The target is a protein from Mycobacterium aquaticum annotated as "polyketide cyclase / dehydrase and lipid transport", possibly a single domain of it.

Target sequence: MIEIGSRKRNLPAPPHVVFHDLVSPRSAGVRSWLHLLDDEVAPDVLERQESGHVVWSSLWPRRVDARITFELRQGGPGGGTDLRWTLTVDEPAPDESLTGHMRKRINTLIHAKLRYTYGQ

The binder was a nanobody, starting from: DVQLQASGGGSVQAGGSLRLSCVASQNISRFYAMGWYRQVPGSQRERVALIAKDIIDYAGSVEGRFTISRDNAKNSIYLQMNNLKPEDSAVYYCRAYGVRSYWGQGTQVTVSS

The two are predicted to dock like this:
């Protein structure tokens, strides 16, 4: 298992809110922020620790072995959550094009779509 | 720990059929995906079939000839292989994806022309 991407950014919501959104990305009767592409599938939550970390299964049938780990920490004086996502795969790594696509998709879903639900 | 036992390999003439089985030592509902891979000596393992909640996927070389299926009650997945060709000769492995990934032991498939 090898790391092929990681990024840390602040989200303007407390850790327990971010945690709950990550473990229940589709709520019954609520429009989901997790806007998947036609070639993507909904993740399963493989591991969770309240307001600490969440592990998702792959979004990509082409690399079903991918896992996305989210690490959550209380933001500094400005508040919010410092969220780090880490993308891992089994060897061999995908080619550069697929790797770039996978990273971009995580950033879009987390730092655009999810972030948008918190306002600002 | 999870153990996967693949079986059902053997020798068959081209055009024939075989059915592979993979039995897990634990409830397969814990896996978000399972699949079949094959390997020819000197090459990397290649995925031939995948089964998950929302998708079944095949390698182009086997589509229409191979069928993957899942039986949760028997903790098993299967690979029905029809219209076998000599290029299908390989060691076949099952794989399971959960919190960790697991490989089964290989079962040899040999297709003679």
């Amino acid at each position: 298992m090898i790391e092929i991407g990681s990024r840390k950014r602040n989200l303007p919501a407390p850790p327990h809110v971010v945690f709950h959104d990550l473990v229940s990305p589709r709520s019954a009767g609520v429009r989901s922020w997790l806007h998947l592409l036609d070639d993507e599938v909904a993740p399963d939550v493989l591991e969770r620790q309240e307001s600490g970390h969440v592990v998702w299964s792959s979004l990509w049938p082409r690399r079903v072995d991918a896992r996305i780990t989210f690490e959550l920490r209380q933001g500094g004086p400005g508040g919010g959550t410092d969220l780090r996502w880490t993308l891992t795969v089994d060897e061999p790594a995908p080619d550069e094009s697929l790797t770039g696509h996978m990273r971009k998709r995580i950033n879009t879903l987390i730092h655009a779509k999810l972030r948008y639900t918190y306002g600002q | 720990d999870v153990q996967l036992q693949a079986s059902g390999g053997g020798s068959v003439q081209a055009g024939g059929s075989l059915r592979l089985s993979c039995v897990a030592s634990q409830n397969i509902s814990r896996f978000y995906a399972m699949g079949w891979y094959r390997q020819v000596p000197g090459s990397q393992r290649e995925r031939v079939a995948l089964i998950a909640k929302d998708i079944i996927d095949y390698a182009g070389s086997v589509e229409g000839r191979f069928t993957i299926s899942r039986d949760n009650a028997k903790n098993s997945i299967y690979l029905q292989m029809n219209n076998l060709k000599p290029e299908d000769s390989a060691v076949y492995y099952c794989r399971a994806y959960g919190v960790r990934s697991y490989w089964g032991q290989g079962t040899q498939v040999t297709v003679s022309s």

The site on the target combined the strand residues L46, E47, V55 and R67 with loop residues including V41, D44, S57, P61, V64, D65 and D90. Numbering is sequential along each chain, not by an antibody scheme. All structures were computed, and every verdict on binding is a prediction drawn from the modelled interface, not a measurement. Each variant was made from the best design so far and compared with it.

The first variant combined Y32→R, L50→V, D54→E and R95→I in the nanobody. Y32, in CDR1, had rested against the target's L46, S57 and V64 and hydrogen-bonded to the V64 backbone. In CDR2, L50 had met V64 and D54 had no regular partner, while R95 in CDR3 had formed a salt bridge with the target's D90. The modelled interaction got much weaker, with no reliable placement of the binder. Both packing and charge pairing were disturbed, so no single change could be blamed.

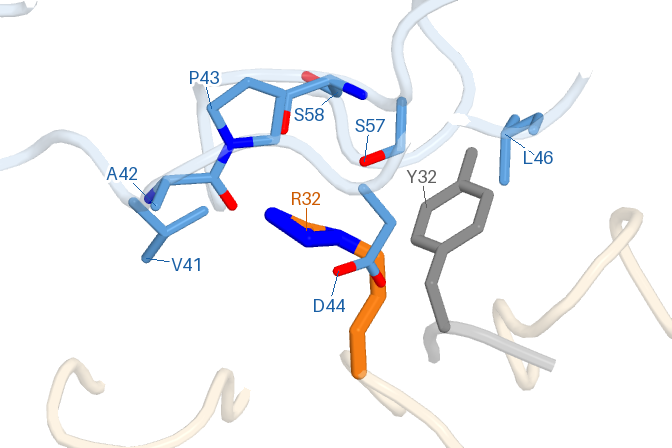
Y32→R near the target's D44, L46 and S57, with the old side chain gray, the new one orange and target residues blue. Dashes in these pictures mark polar contacts in a single prediction; the text counts only contacts that most of the models share.

D54→S altered that unpartnered CDR2 position alone. Predicted binding stayed about the same, and the start remained the best design so far. The serine grazed the target's V41 and the binder's Y32 gained a hydrogen bond to the target's R67, but the aspartate had apparently contributed little.

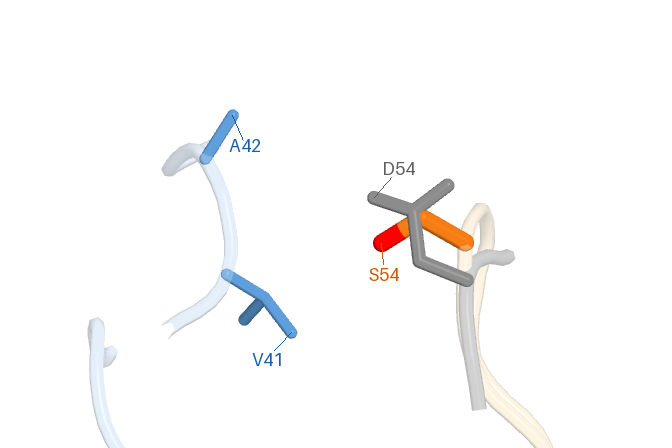
D54→S beside the target's V41 and A42.

Y97→K replaced a CDR3 ring that lay against the target's V64 and D65. This variant was far less likely to bind, by the model, and found no dependable pose. Lysine might seem a good partner for D65, but a flexible, charged chain probably could not replace the ring's broad surface.

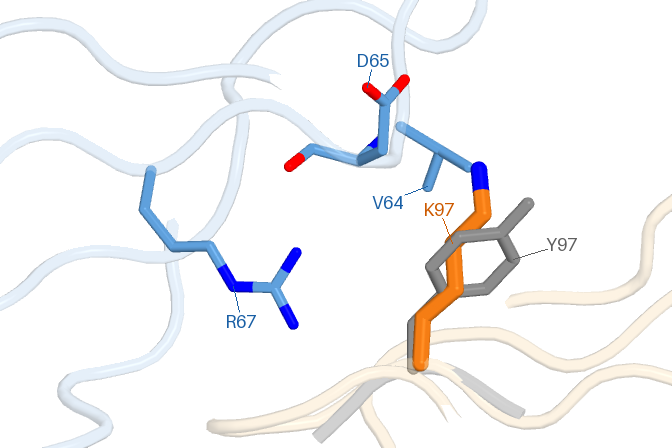
Y97→K overlaid on the earlier pose, with the target's V64, D65 and R67.

R95→H changed only the arginine paired with the target's D90. The result was expected to be a much weaker binder, and its position was uncertain. Histidine is shorter and mostly uncharged at neutral pH, so it probably could not maintain the salt bridge.

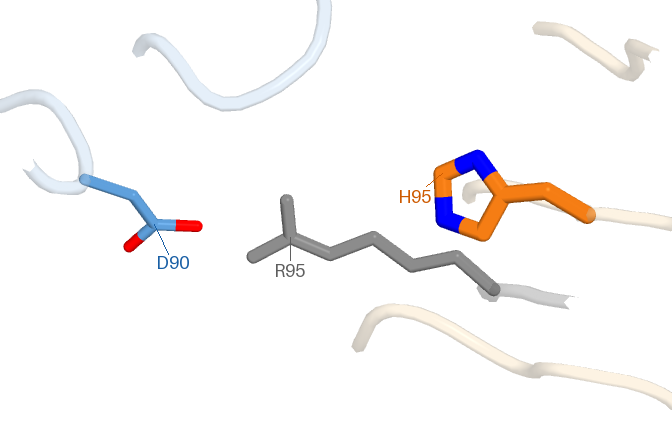
R95→H with the target's D90.

Y97→R returned to the ring covering the target's V64 and D65. The modelled interaction weakened sharply, leaving no trustworthy pose. Arginine has a flat tip, but like lysine it is charged and flexible, which probably suited V64 poorly.

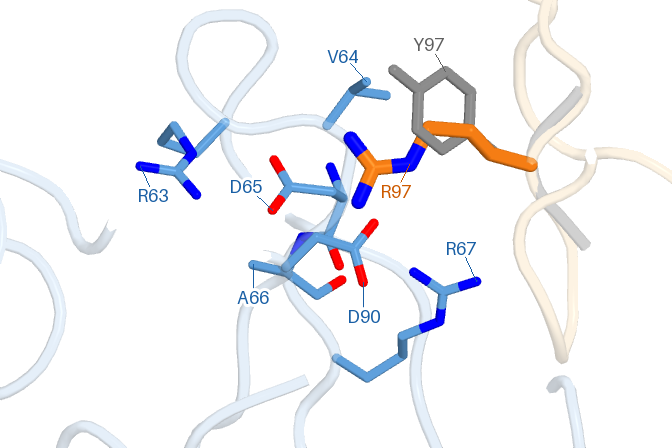
Y97→R overlaid on the earlier pose, near the target's V64, D65 and R67.

R100→S shortened a CDR3 residue that only brushed the target's R67. The model rated binding as essentially unchanged, and the change was not kept. Serine brushed R67 too, while the binder's Y32 gained packing and a hydrogen bond there. The long side chain seemed dispensable.

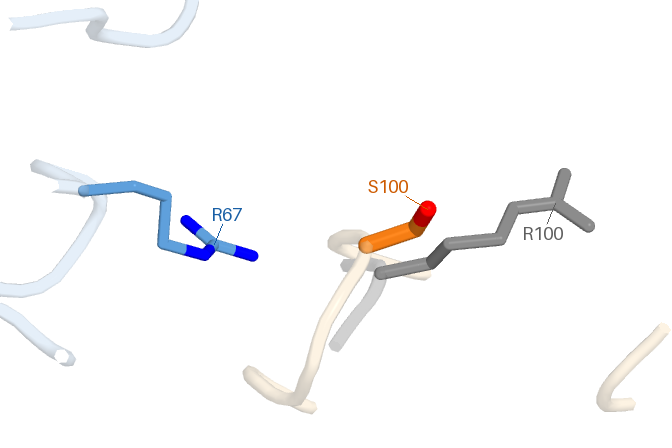
R100→S beside the target's R67.

Y32→S, D54→Y, R95→H and G98→W came together. Y32 had covered the target's L46, S57 and V64, D54 had been free, R95 had paired with D90, and the G98 backbone in CDR3 had hydrogen-bonded to R67. Binding became far less likely, by the model, with no settled pose. R95→H had been very costly alone, so this said little about the others.

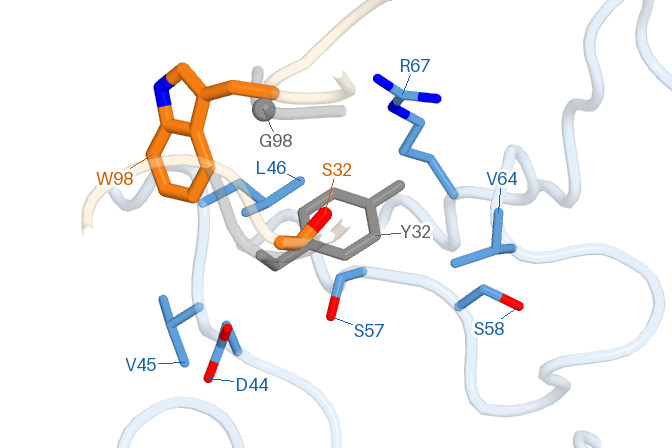
Y32→S and G98→W overlaid on the earlier pose, with the target's L46, S57, V64 and R67.

G98→S added a small side chain where the glycine backbone bonded to the target's R67. This variant was expected to be a stronger binder and became the best design so far. The bond survived, and the binder's R100 added its own backbone hydrogen bond to R67. Serine is less flexible than glycine and may have steadied the loop in a useful shape.

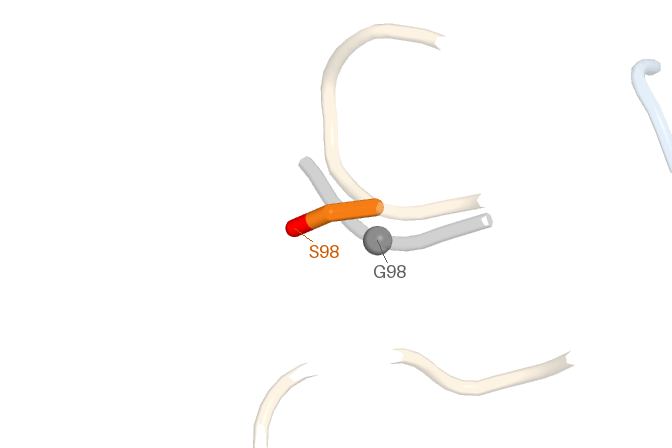
G98→S, with no target residue near enough to be drawn.

V99→L lengthened the next CDR3 residue, which by then touched the target's L46 and E47 and bonded to R67 through its backbone. The modelled interaction got stronger, and the change was carried forward alongside S98. Leucine kept those contacts and also reached the target's V55, probably burying more nonpolar surface on the strands.

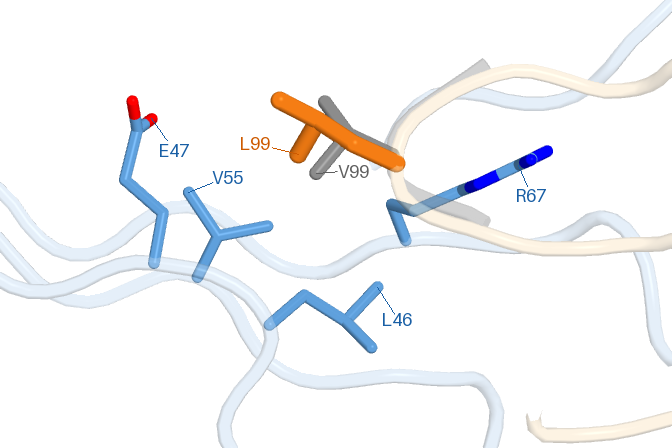
V99→L among the target's L46, E47, V55 and R67.

The next variant carried L50→I, R95→P, L99→G and R100→Q. L50 had touched the target's V64, R95 had paired with D90, L99 had covered L46, E47 and V55, and the R100 backbone had bonded to R67. A much weaker binder was predicted. I50 still met V64, but the salt bridge and the packing at 99 vanished, as did the backbone bonds from 98 and 100. New contacts elsewhere, including the binder's A52 with the target's P61, apparently could not offset this broad loosening of CDR3.

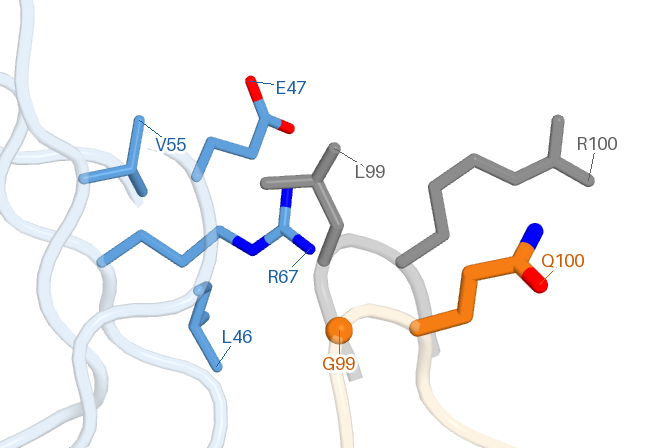
L99→G and R100→Q with the target's L46, E47, V55 and R67.

Y97→F removed just the hydroxyl from the ring against the target's V64 and D65. The modelled interaction held about level, so tyrosine stayed for the moment. Phenylalanine made the same contacts, suggesting that the ring did the work.

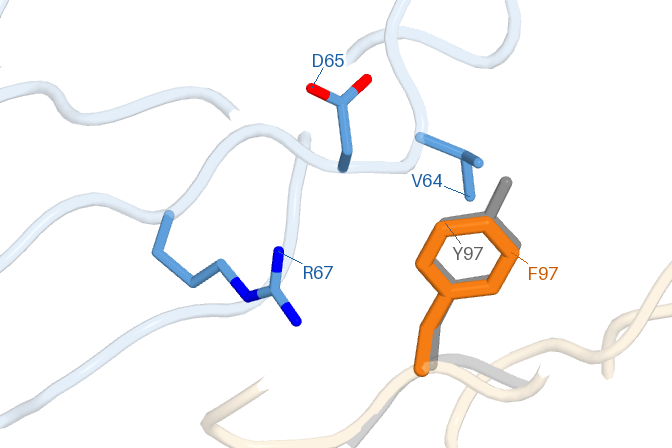
Y97→F against the target's V64, D65 and R67.

K53→G and I55→L in CDR2 were combined with Y97→F and S98→L. K53 had formed a salt bridge with the target's D44 while lying near the like-charged R26, and I55 had touched V41 and P61. Y97 had covered V64 and D65, and S98 had bonded to R67. The variant was far less likely to bind, by the model, and could not be placed reliably. Since Y97→F alone was neutral, the lost salt bridge or bulk at 98 were plausible causes, though neither was isolated.

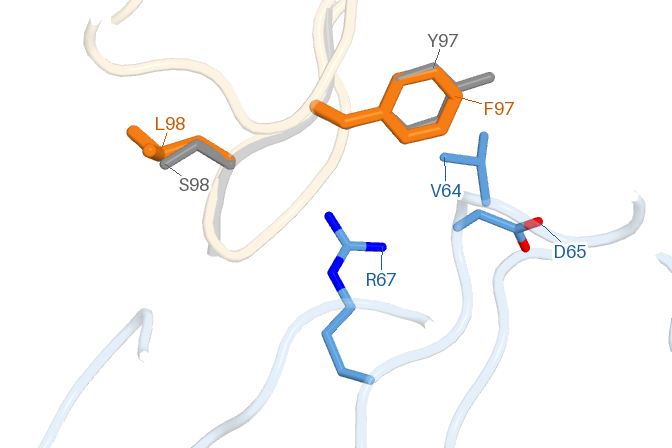
Y97→F and S98→L overlaid on the earlier pose, with the target's V64, D65 and R67.

S101→D put a charge on a CDR3 residue that hydrogen-bonded to the target's R67 and D90. The modelled interaction got much weaker. Aspartate did form a salt bridge with R67, but it also sat near the negative D90, and the backbone bonds from the binder's L99 and R100 to R67 were lost. Repulsion probably displaced the loop, costing more than the new pair returned.

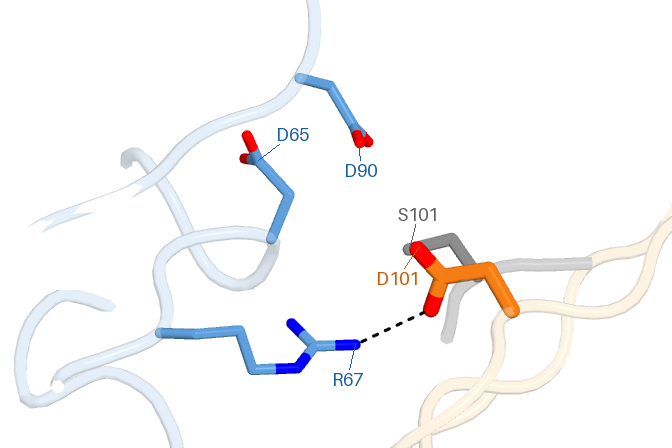
S101→D with the target's D65, R67 and D90.

S98→I enlarged the serine whose backbone bonded to the target's R67. This was expected to be a far weaker binder, and no convincing pose emerged. The earlier contacts do not explain why, though a bulky, branched side chain may have distorted a loop that accepted glycine and serine.

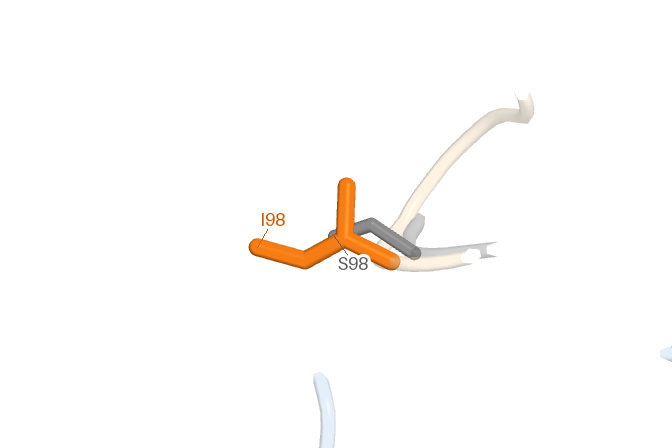
S98→I, with no target residue within drawing range.

Y97→A cut the ring over the target's V64 and D65 down to a methyl group. By the model, binding became much less likely, with no well-defined pose. Alanine added no charge, so losing the ring's surface seemed sufficient to do the damage.

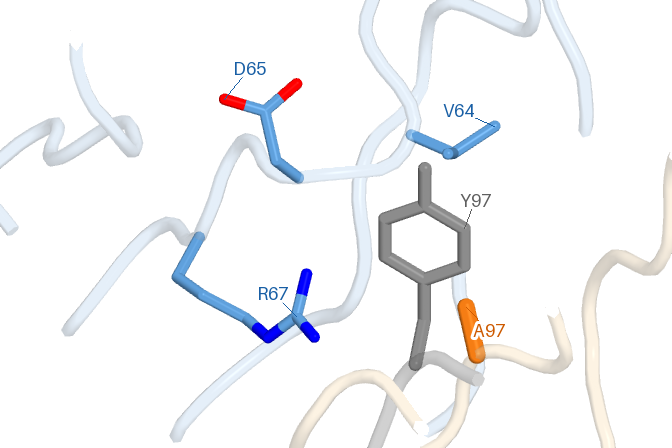
Y97→A overlaid on the earlier pose, with the target's V64, D65 and R67.

A52→L, I55→L and D57→L in CDR2 were joined by Y97→F. The binder's A52 and D57 had lacked regular partners, I55 had touched the target's V41 and P61, and Y97 had covered V64 and D65. The modelled interaction got stronger, and all four changes entered the best design so far. L55 and L57 both lay against P61, L52 lightly touched V41 and V64, and F97 kept the ring's contacts. Extra nonpolar cover from CDR2 probably helped, although no one leucine could be credited.

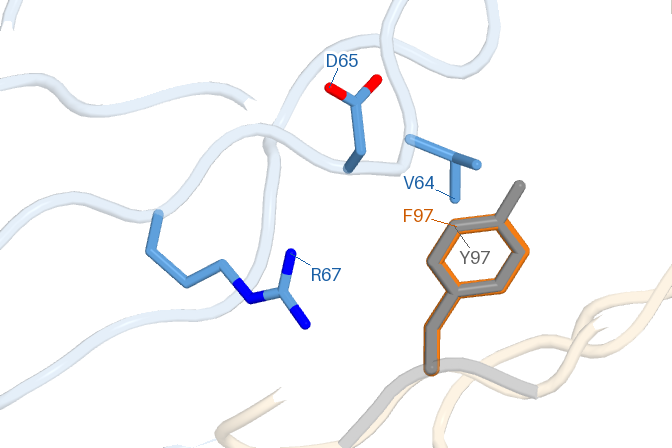
Y97→F beside the target's V64, D65 and R67.

Y32→R and A33→F in CDR1 came with L52→Q and R95→N. Y32 had covered the target's L46, S57 and V64, A33 had grazed V64, L52 had grazed V41 and V64, and R95 had paired with D90. The prediction was for a much weaker binder, without a credible pose. Asparagine could not supply the salt bridge, but the other changes may also have contributed.

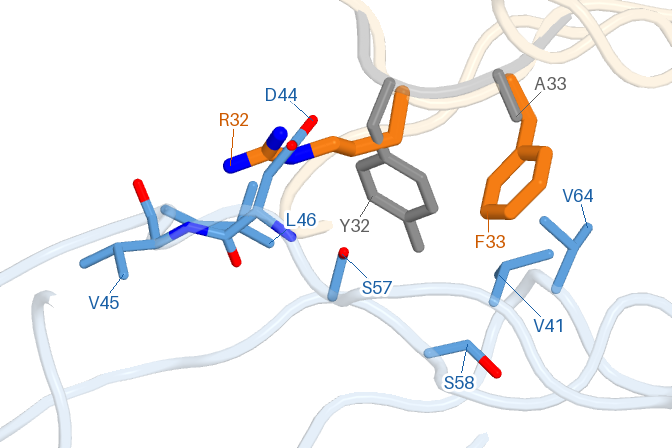
Y32→R and A33→F overlaid on the earlier pose, near the target's L46, S57 and V64.

Y32→M changed only the tyrosine that met the target's L46, S57 and V64 and bonded to the V64 backbone. The modelled interaction became far weaker. Methionine still touched S57 and V64 but lost L46 and the hydrogen bond, and the binder's R100 and S101 lost their bonds to R67. Nonpolar bulk was apparently no substitute for a ring bearing a hydroxyl.

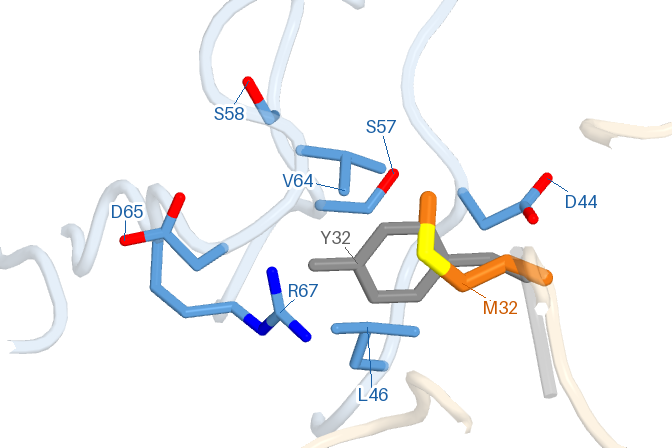
Y32→M with the target's L46, S57, V64 and R67.

L99→G removed the side chain then resting on the target's E47 and V55. The variant was less likely to bind, by the model, and was dropped. Its backbone bond to R67 remained while the packing disappeared, suggesting that the side chain contributed in its own right.

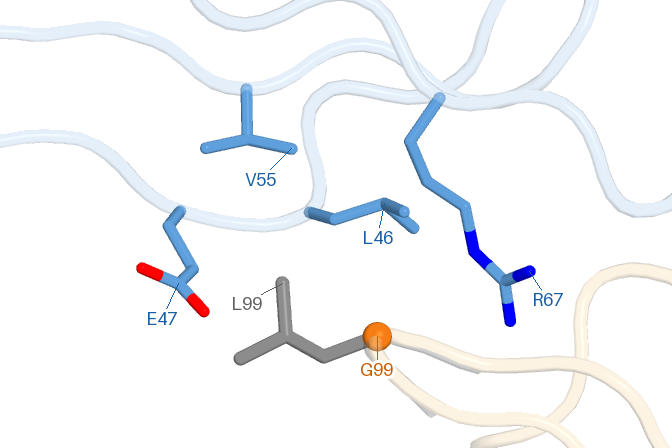
L99→G with the target's L46, E47, V55 and R67.

The best design overall carried A52→L, I55→L, D57→L, Y97→F, G98→S and V99→L. It was expected to be a much stronger binder than the start, and its interface was modelled with confidence.

Final sequence: DVQLQASGGGSVQAGGSLRLSCVASQNISRFYAMGWYRQVPGSQRERVALILKDLILYAGSVEGRFTISRDNAKNSIYLQMNNLKPEDSAVYYCRAFSLRSYWGQGTQVTVSS

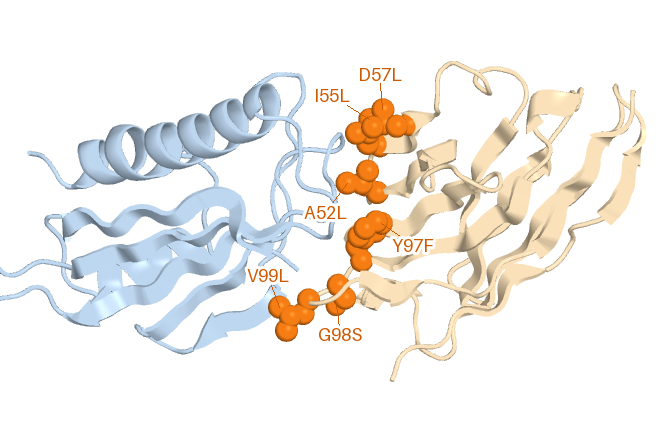
The final complex, with the target pale blue, the binder pale orange and side chains that differ from the start as orange spheres.

For this target, the predictions favor aromatic rings around its V64: tyrosine at binder position 32, where it also hydrogen-bonds to the target's backbone, and tyrosine or phenylalanine at 97. They favor arginine at 95 opposite the target's D90, and a CDR3 backbone that bonds to R67, supported by a small serine at 98 and a neutral serine at 101. Leucine at 99 suits the target's E47 and V55, and the CDR2 leucines, as a group, suit the patch around P61. The side chains at 54 and 100 appear to matter little. The predictions argue against losing either ring or the arginine at 95, adding bulk at 98, stripping the side chain from 99, or placing a negative charge at 101 beside the target's D90.